Mutational analysis of a nanobody designed against ribosomal protein uL29

The target is the large ribosomal subunit protein uL29 from Planctomycetota.

Target sequence: MTSLTELHEMSDEQLDATAKEAAETLFRLRFQSQSERLNTPSEIRKNRRLIARVKTIQTQRERAAQNA

Starting nanobody, numbered sequentially along the chain: EVQLVESGGGVVQPGGSLRLSCAASGFTFSKYDMYWYRQAAGIERELIASIQPLGLAAYVDSVKGRFTISRDNSENTMYLQMNSLRAEDTGLYYCARDEFDDDDFDQYLGPSSLYWGQGTLVTVSS

The two are predicted to dock like this:
């Protein structure tokens, strides 16, 4: 699991890519569930939390840029 | 009570555009993943797009570059902008809400895990 410290060290571009990959993973899991039942609650939770953490950091950076 | 009401469907020529809306009520819209599905005659509903609470979107390959999902959490509304429409896009378009909000992590995926709207019909014909 990517740590909060690791996320804070990422560039804006890396953060965007990380969140996009997590969203595409969640989409793929939902897409696959149309044809088979999936038992992946930890993977769903992991990706949702990763997106939320990335968005928090992006907001913090936007606020810092406004105050600079 | 959860309600999802789709609108914006209609008849359009190939190459045309439509914008679908999904008005939500009865829940905290901003906390839920939302989806668009479509169903052509004689086949199962197909997931075509998803949008996270904070706006991240994903799409099935057949609509990438042509469809754009968006949401306005202040208006409790999700949208689907459909451009460059093709005959194979004809079908009944449903919005759907995830069973679980972003604070709930005990999730199982499957058709029973979604709340559905009534659908809005899109017909692409020459």
């Amino acid at each position: 699991m990517t740590s909060l410290t690791e996320l804070h060290e990422m560039s804006d571009e890396q953060l965007d890519a990380t969140a996009k990959e997590a969203a595409e993973t969640l989409f793929r899991l939902r897409f696959q569930s149309q044809s088979e039942r999936l038992n992946t609650p930890s993977e769903i939770r992991k990706n949702r939390r990763l997106i939320a953490r990335v968005k928090t950091i992006q907001t913090q950076r936007e606020r810092a840029a406004q105050n600079a | 009570e959860v309600q999802l009401v789709e609108s914006g469907g209609g008849v359009v020529q190939p190459g045309g555009s439509l914008r679908l809306s999904c008005a939500a009520s009865g829940f905290t819209f901003s906390k839920y993943d939302m989806y668009w599905y479509r169903q052509a005659a004689g086949i199962e509903r197909e997931l075509i797009a998803s949008i996270q609470p904070l706006g991240l979107a994903a799409y099935v390959d057949s609509v990438k570059g042509r469809f754009t999902i968006s949401r306005d959490n202040s208006e409790n509304t999700m949208y689907l902008q459909m451009n460059s429409l093709r005959a194979e896009d004809t079908g009944l378009y449903y919005c759907a809400r995830d069973e679980f909000d972003d604070d709930d992590f005990d999730q199982y995926l499957g058709p029973s895990s979604l709340y559905w709207g009534q659908g809005t019909l899109v017909t692409v014909s020459s």

All structures and effects on binding described here come from computed models of the complex, and none has been measured.

1. Checked in silico, L114G in CDR3 appears to make no difference to binding. The leucine rests against target R30, whereas the glycine has no consistent partner, and binder L109 also loses contact with target L29 and R30. New polar interactions may compensate: binder Y37 hydrogen-bonds to target R30, binder E99 forms a salt bridge with it, and binder R45 makes a backbone hydrogen bond to target Q34. The starting design remains the parent.

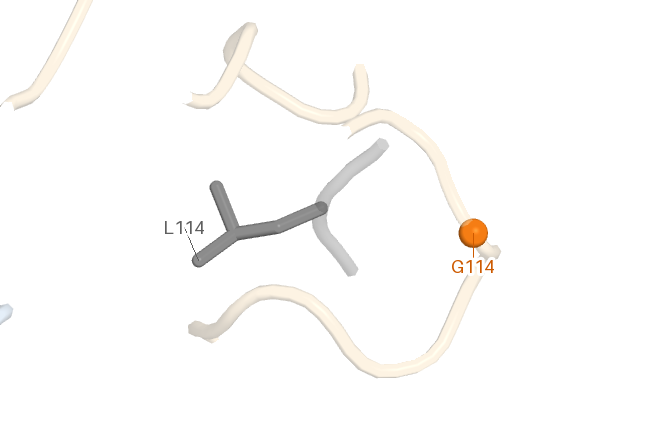
L114G, with the old binder laid onto the new pose and no target residue near enough to draw; close-ups show old side chains in gray, new ones in orange and target residues in blue. Here and below, any dashes link polar atoms that lie close in one sampled model; the text follows the consensus of the predictions, so the two can differ.

2. Given Y59W/L109W, the model expects essentially unaltered binding. Either aromatic residue at CDR2 position 59 only grazes target F27. In CDR3, W109 retains the leucine's contacts with target L29, R30 and I44, exchanges S33 for L26, and forms a main-chain hydrogen bond with L38. Binder Y37, Y108 and P111 gain contacts, while binder A58 loses target E24. The rearrangement brings no net predicted benefit, and neither mutation is kept.

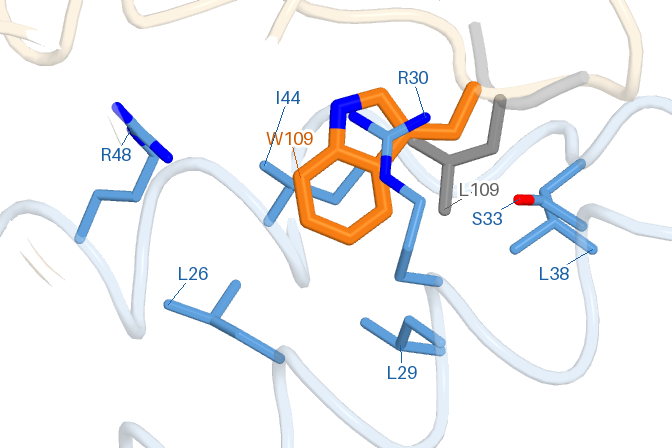
L109W among target L26, L29, R30, S33, L38, I44 and R48.

3. The model suggests that G110T leaves affinity about where it was. This CDR3 glycine lies at the fringe of target R30 and S33. Threonine additionally brushes target R37 but settles firmly against none of them, which probably explains the lack of effect. The parent is retained.

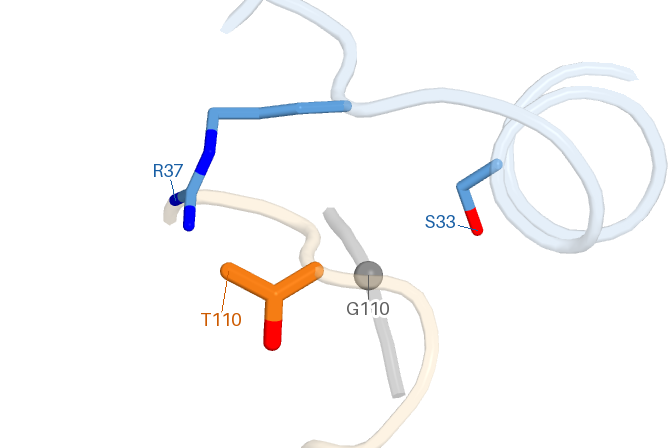
G110T beside target S33 and R37.

4. Evaluated computationally, D33I/Q52L looks neutral for binding. In CDR1, isoleucine gives up the aspartate's salt bridge to target R48 and only skims that residue and L26. In CDR2, leucine preserves the glutamine's contact with target I51 and adds A23. Extra nonpolar contact might balance the lost charge pair, or both changes might matter little. Neither is carried forward.

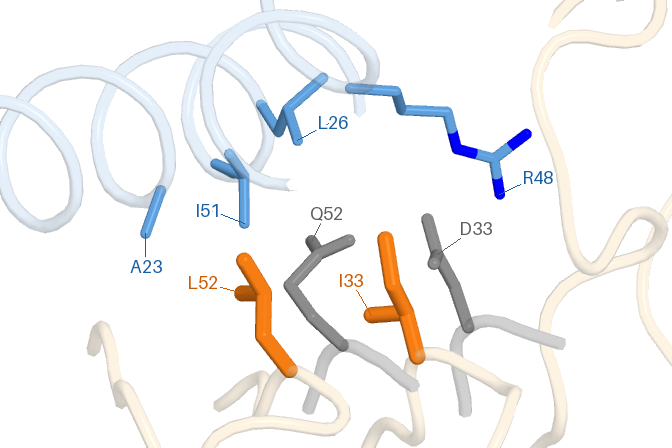
D33I and Q52L with target A23, L26, R48 and I51.

5. With L54E/F105Y, the model expects improved binding. In CDR2, L54 lies against target K55, and the glutamate contacts both K55 and I51. In CDR3, the ring at position 105 moves from target R45 to I44 and R48. Backbone hydrogen bonds also appear from binder L109 to target L38 and from binder G110 to target R30. An acidic side chain plausibly suits this basic stretch of helix, although the two mutations cannot be credited separately. The double mutant becomes the parent.

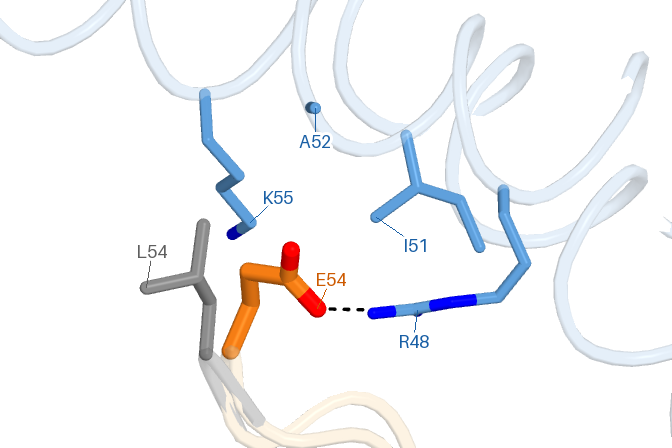
L54E with target R48, I51, A52 and K55.

6. The prediction for L56W/Y105F puts affinity higher than before. In the parent, CDR2 residue L56 contacts target A19 and I51. Tryptophan keeps both, extends to target K20, V54, K55 and Q58, and hydrogen-bonds to D16. Meanwhile, the restored F105 loses the tyrosine's hold on target I44 and R48 and sits loosely near P41 and R45. The broad indole, spanning two helical segments, is the likelier source of the gain, though this round does not isolate it. Both mutations are carried forward.

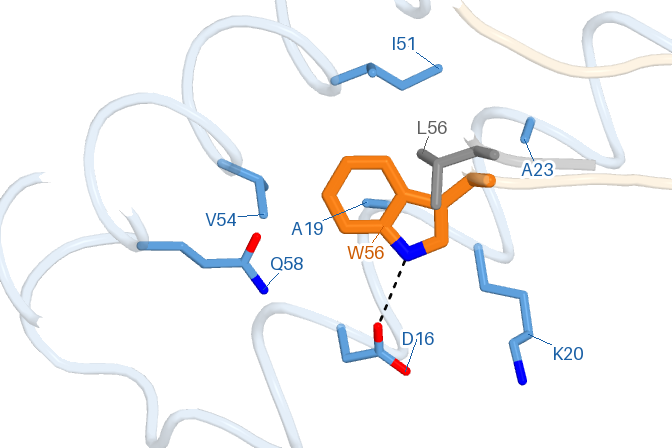
L56W with target D16, A19, K20, A23, I51, V54 and Q58.

7. Tested in silico, F105Y/G110D appears to bind about as well as the parent. Unlike the loosely placed phenylalanine, Y105 lies against target P41, I44, R45 and R48. However, D110 finds no stable partner where glycine grazed target R30 and S33, and binder S113 loses its hydrogen bond to target R30. These effects may cancel, and the parent is unchanged.

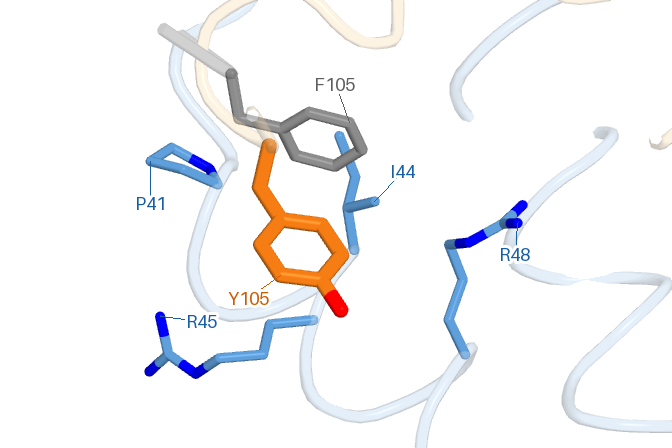
F105Y with target P41, I44, R45 and R48.

8. Given Y59F, binding is expected to stay much the same. With or without its hydroxyl group, the ring makes only glancing contact with target F27. Together with the tryptophan of round 2, this suggests a peripheral position that is indifferent to which aromatic residue it carries. Y59 is retained.

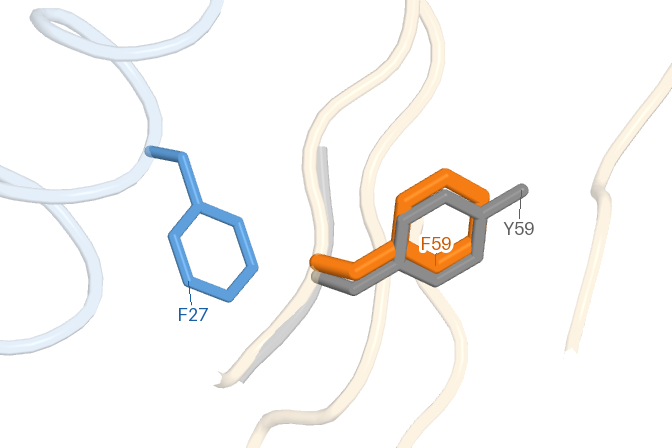
Y59F beside target F27.

9. The model suggests that Q52R/E54K leaves affinity far lower than before. In the parent, both CDR2 residues contact target I51, and E54 also meets target K55. The variant cannot be placed reliably on the target, so its contacts are unknown. Repulsion is a reasonable inference, since the pair removes an acid and introduces positive charges near target R48 and K55. Both mutations are discarded.

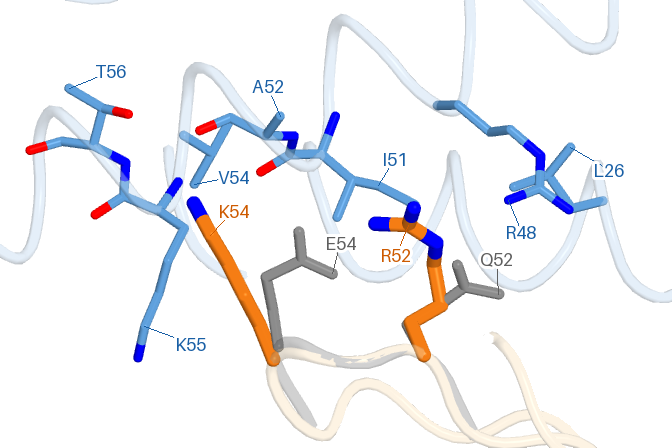
Q52R and E54K, laid onto the parent's pose, with target residues including R48, I51 and K55.

10. Checked computationally, Y35L/D102P looks detrimental to binding. Leucine at CDR1 position 35 still contacts target R30, as tyrosine does, and CDR3 position 102 has no persistent contact in either form. The losses occur elsewhere: binder E54 leaves target I51, and binder S113 and L114 both disengage from target R30. Either the smaller side chain or a proline-constrained loop could be responsible. The parent stands.

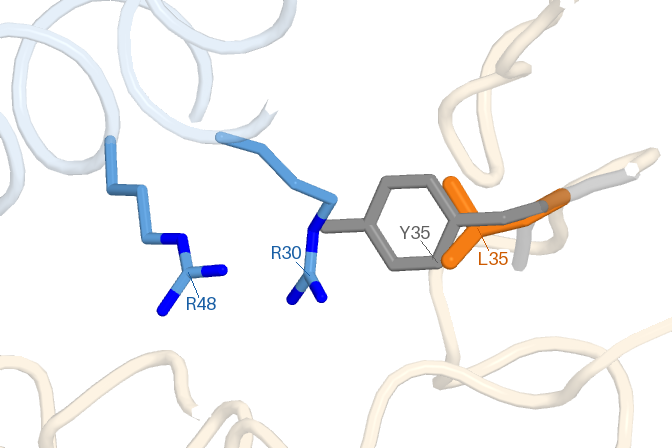
Y35L with target R30 and R48.

11. For L109E, the model expects diminished binding. The leucine sits against target L29, R30 and I44, whereas the glutamate only brushes P41 and R45, and the nanobody shifts on the target. Binder Y35, R45 and F105 gain interactions, but binder E54, W56 and S113 lose theirs with target I51, K55 and R30, respectively. A carboxylate is probably ill suited to the nonpolar surface of target L29 and I44. L109 is kept.

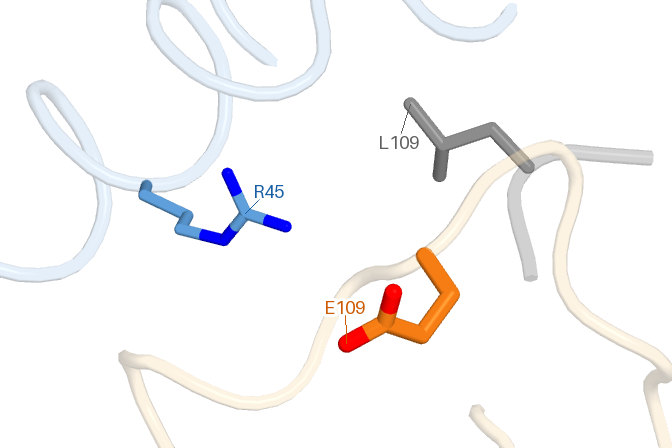
L109E near target R45, with the old binder laid onto the new pose.

12. According to the model, D33L leaves affinity higher than before. The salt bridge to target R48 disappears and leucine makes no lasting contact, so its own interactions do not explain the result. The benefit may be indirect: binder Y35 gains a hydrogen bond and binder E99 a salt bridge to target R30, while binder Q52 reaches target A23. Against this, binder L109 loses target I44 and binder S113 loses target R30. Isoleucine brought no gain alongside Q52L in round 4, so shape or context may matter. D33L enters the parent.

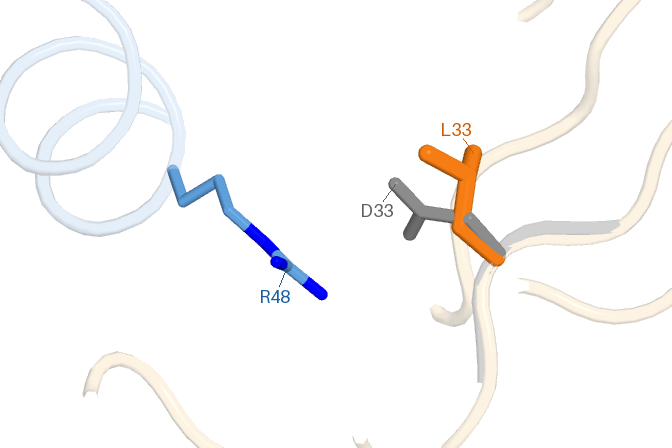
D33L beside target R48.

13. Assessed in silico, W56S/Y108V appears to weaken binding severely. Serine forfeits the hydrogen bond to target D16 and the whole surface covered by the indole, barely reaching target A19 and A23. In CDR3, Y108 contacts target L29, R30 and I44, whereas valine meets R37, leaving binder L109 to cover part of the vacated patch. Loss of the tryptophan probably matters, in keeping with round 6, but both truncations may contribute. Neither is adopted.

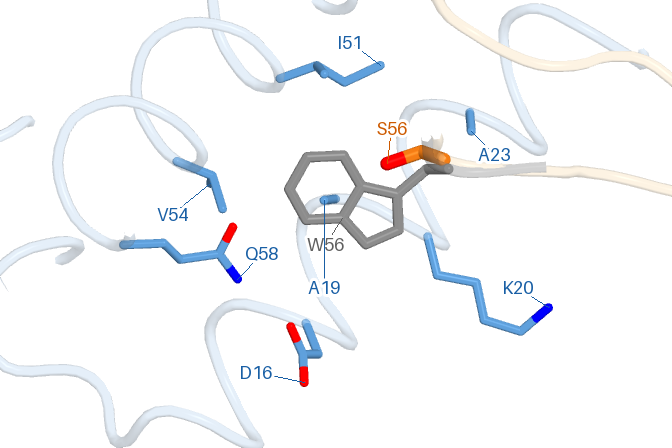
W56S with target D16, A19, K20, A23, I51, V54 and Q58.

14. Given Y35D, the model expects greatly diminished binding. The tyrosine both lies against target R30 and hydrogen-bonds to it, while aspartate offers a salt bridge instead. Binder E99 and D106 lose their salt bridges to target R30 and R45, respectively, and binder Q52 leaves target A23. Charge pairing seems a poor substitute for the phenolic ring, whose importance would also fit round 10. Y35 stays.

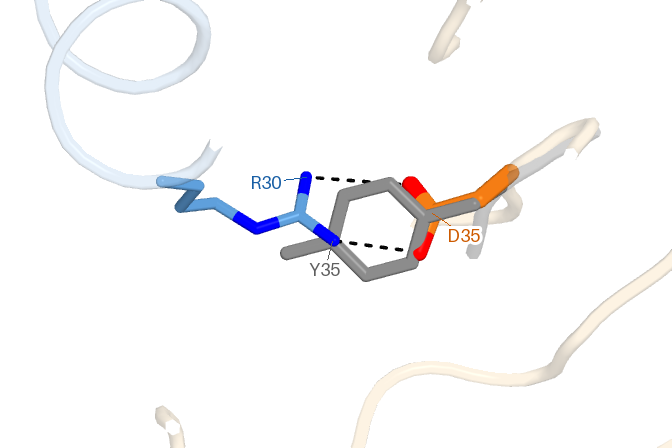
Y35D beside target R30.

15. The model indicates that Q107E leaves affinity roughly where it was. This CDR3 glutamine makes only marginal contact with target L38 and I44, and glutamate only with I44. The position is probably too loosely engaged for the added charge to matter, and the parent is retained.

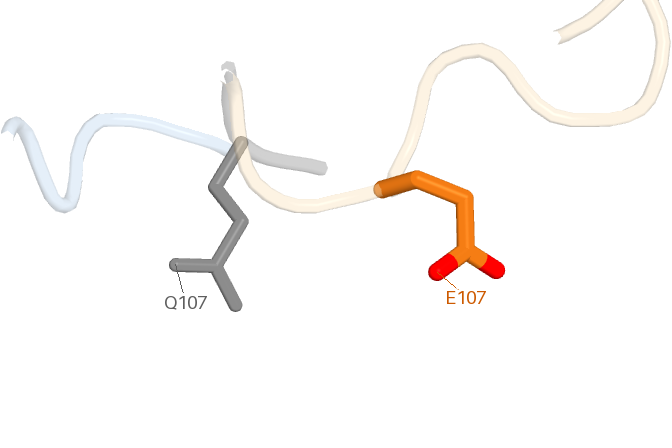
Q107E, with the old binder laid onto the new pose and no target residue near enough to draw.

16. Examined in silico, G110L looks like an improvement in binding. Where glycine only skims target R30 and S33, leucine nestles against L29, R30, S33, L38 and I44 and forms a main-chain hydrogen bond with L38. The loop adjusts around it: binder F105, P111 and S112 engage target R48, R37 and R30, respectively, while binder Y108 cedes target L29 and R30 and binder E99 loses its salt bridge. Leucine appears to offer a nonpolar reach that threonine and aspartate lack. The mutation is kept.

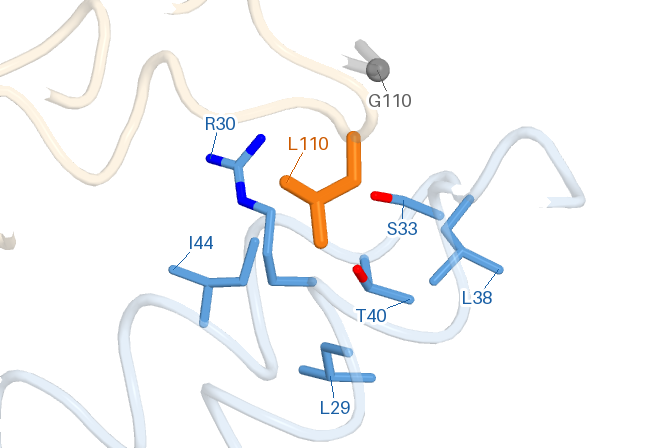
G110L with target L29, R30, S33, L38, T40 and I44, the old binder being laid onto the new pose.

The best design of the series carries D33L/L54E/L56W/G110L. It is predicted to bind far better than the starting nanobody, and its interface is modelled with confidence.

Final sequence: EVQLVESGGGVVQPGGSLRLSCAASGFTFSKYLMYWYRQAAGIERELIASIQPEGWAAYVDSVKGRFTISRDNSENTMYLQMNSLRAEDTGLYYCARDEFDDDDFDQYLLPSSLYWGQGTLVTVSS

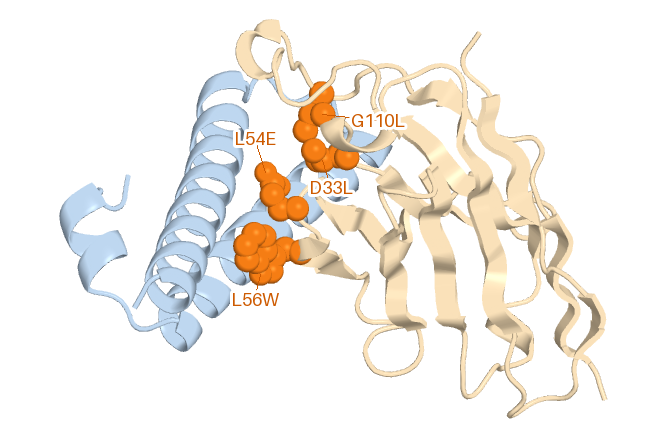
The final complex, with the target in pale blue, the binder in pale orange and side chains that differ from the start as orange spheres.

The predictions favor a binder that combines bulky nonpolar groups with acids near the target's basic residues. In CDR2, this means a tryptophan at position 56, spanning the target helices around A19 and I51 and bonding to D16, and a glutamate at 54, which in the final model pairs with target R48 and lies against K55. In CDR3, leucine is preferred at 110 to cover target L29, L38 and I44, supported by binder Y108 and L109. In CDR1, the models favor tyrosine at 35 against target R30 and leucine at 33, which ultimately rests on target R48.

Binder D98 and D102 add salt bridges to target R30 and R48, respectively, and binder L47, S50, A58 and V60 cover the region around target F27 and F31, although none of these binder positions is varied alone. Positions 59 and 107 appear to tolerate conservative changes. The predictions argue against making positions 52 and 54 both basic, shrinking the aromatic residues at 56 and 108 together, or placing an acid at 35 or 109. Even on so basic a surface, negative charge is not favored where it displaces a well-seated ring or aliphatic side chain.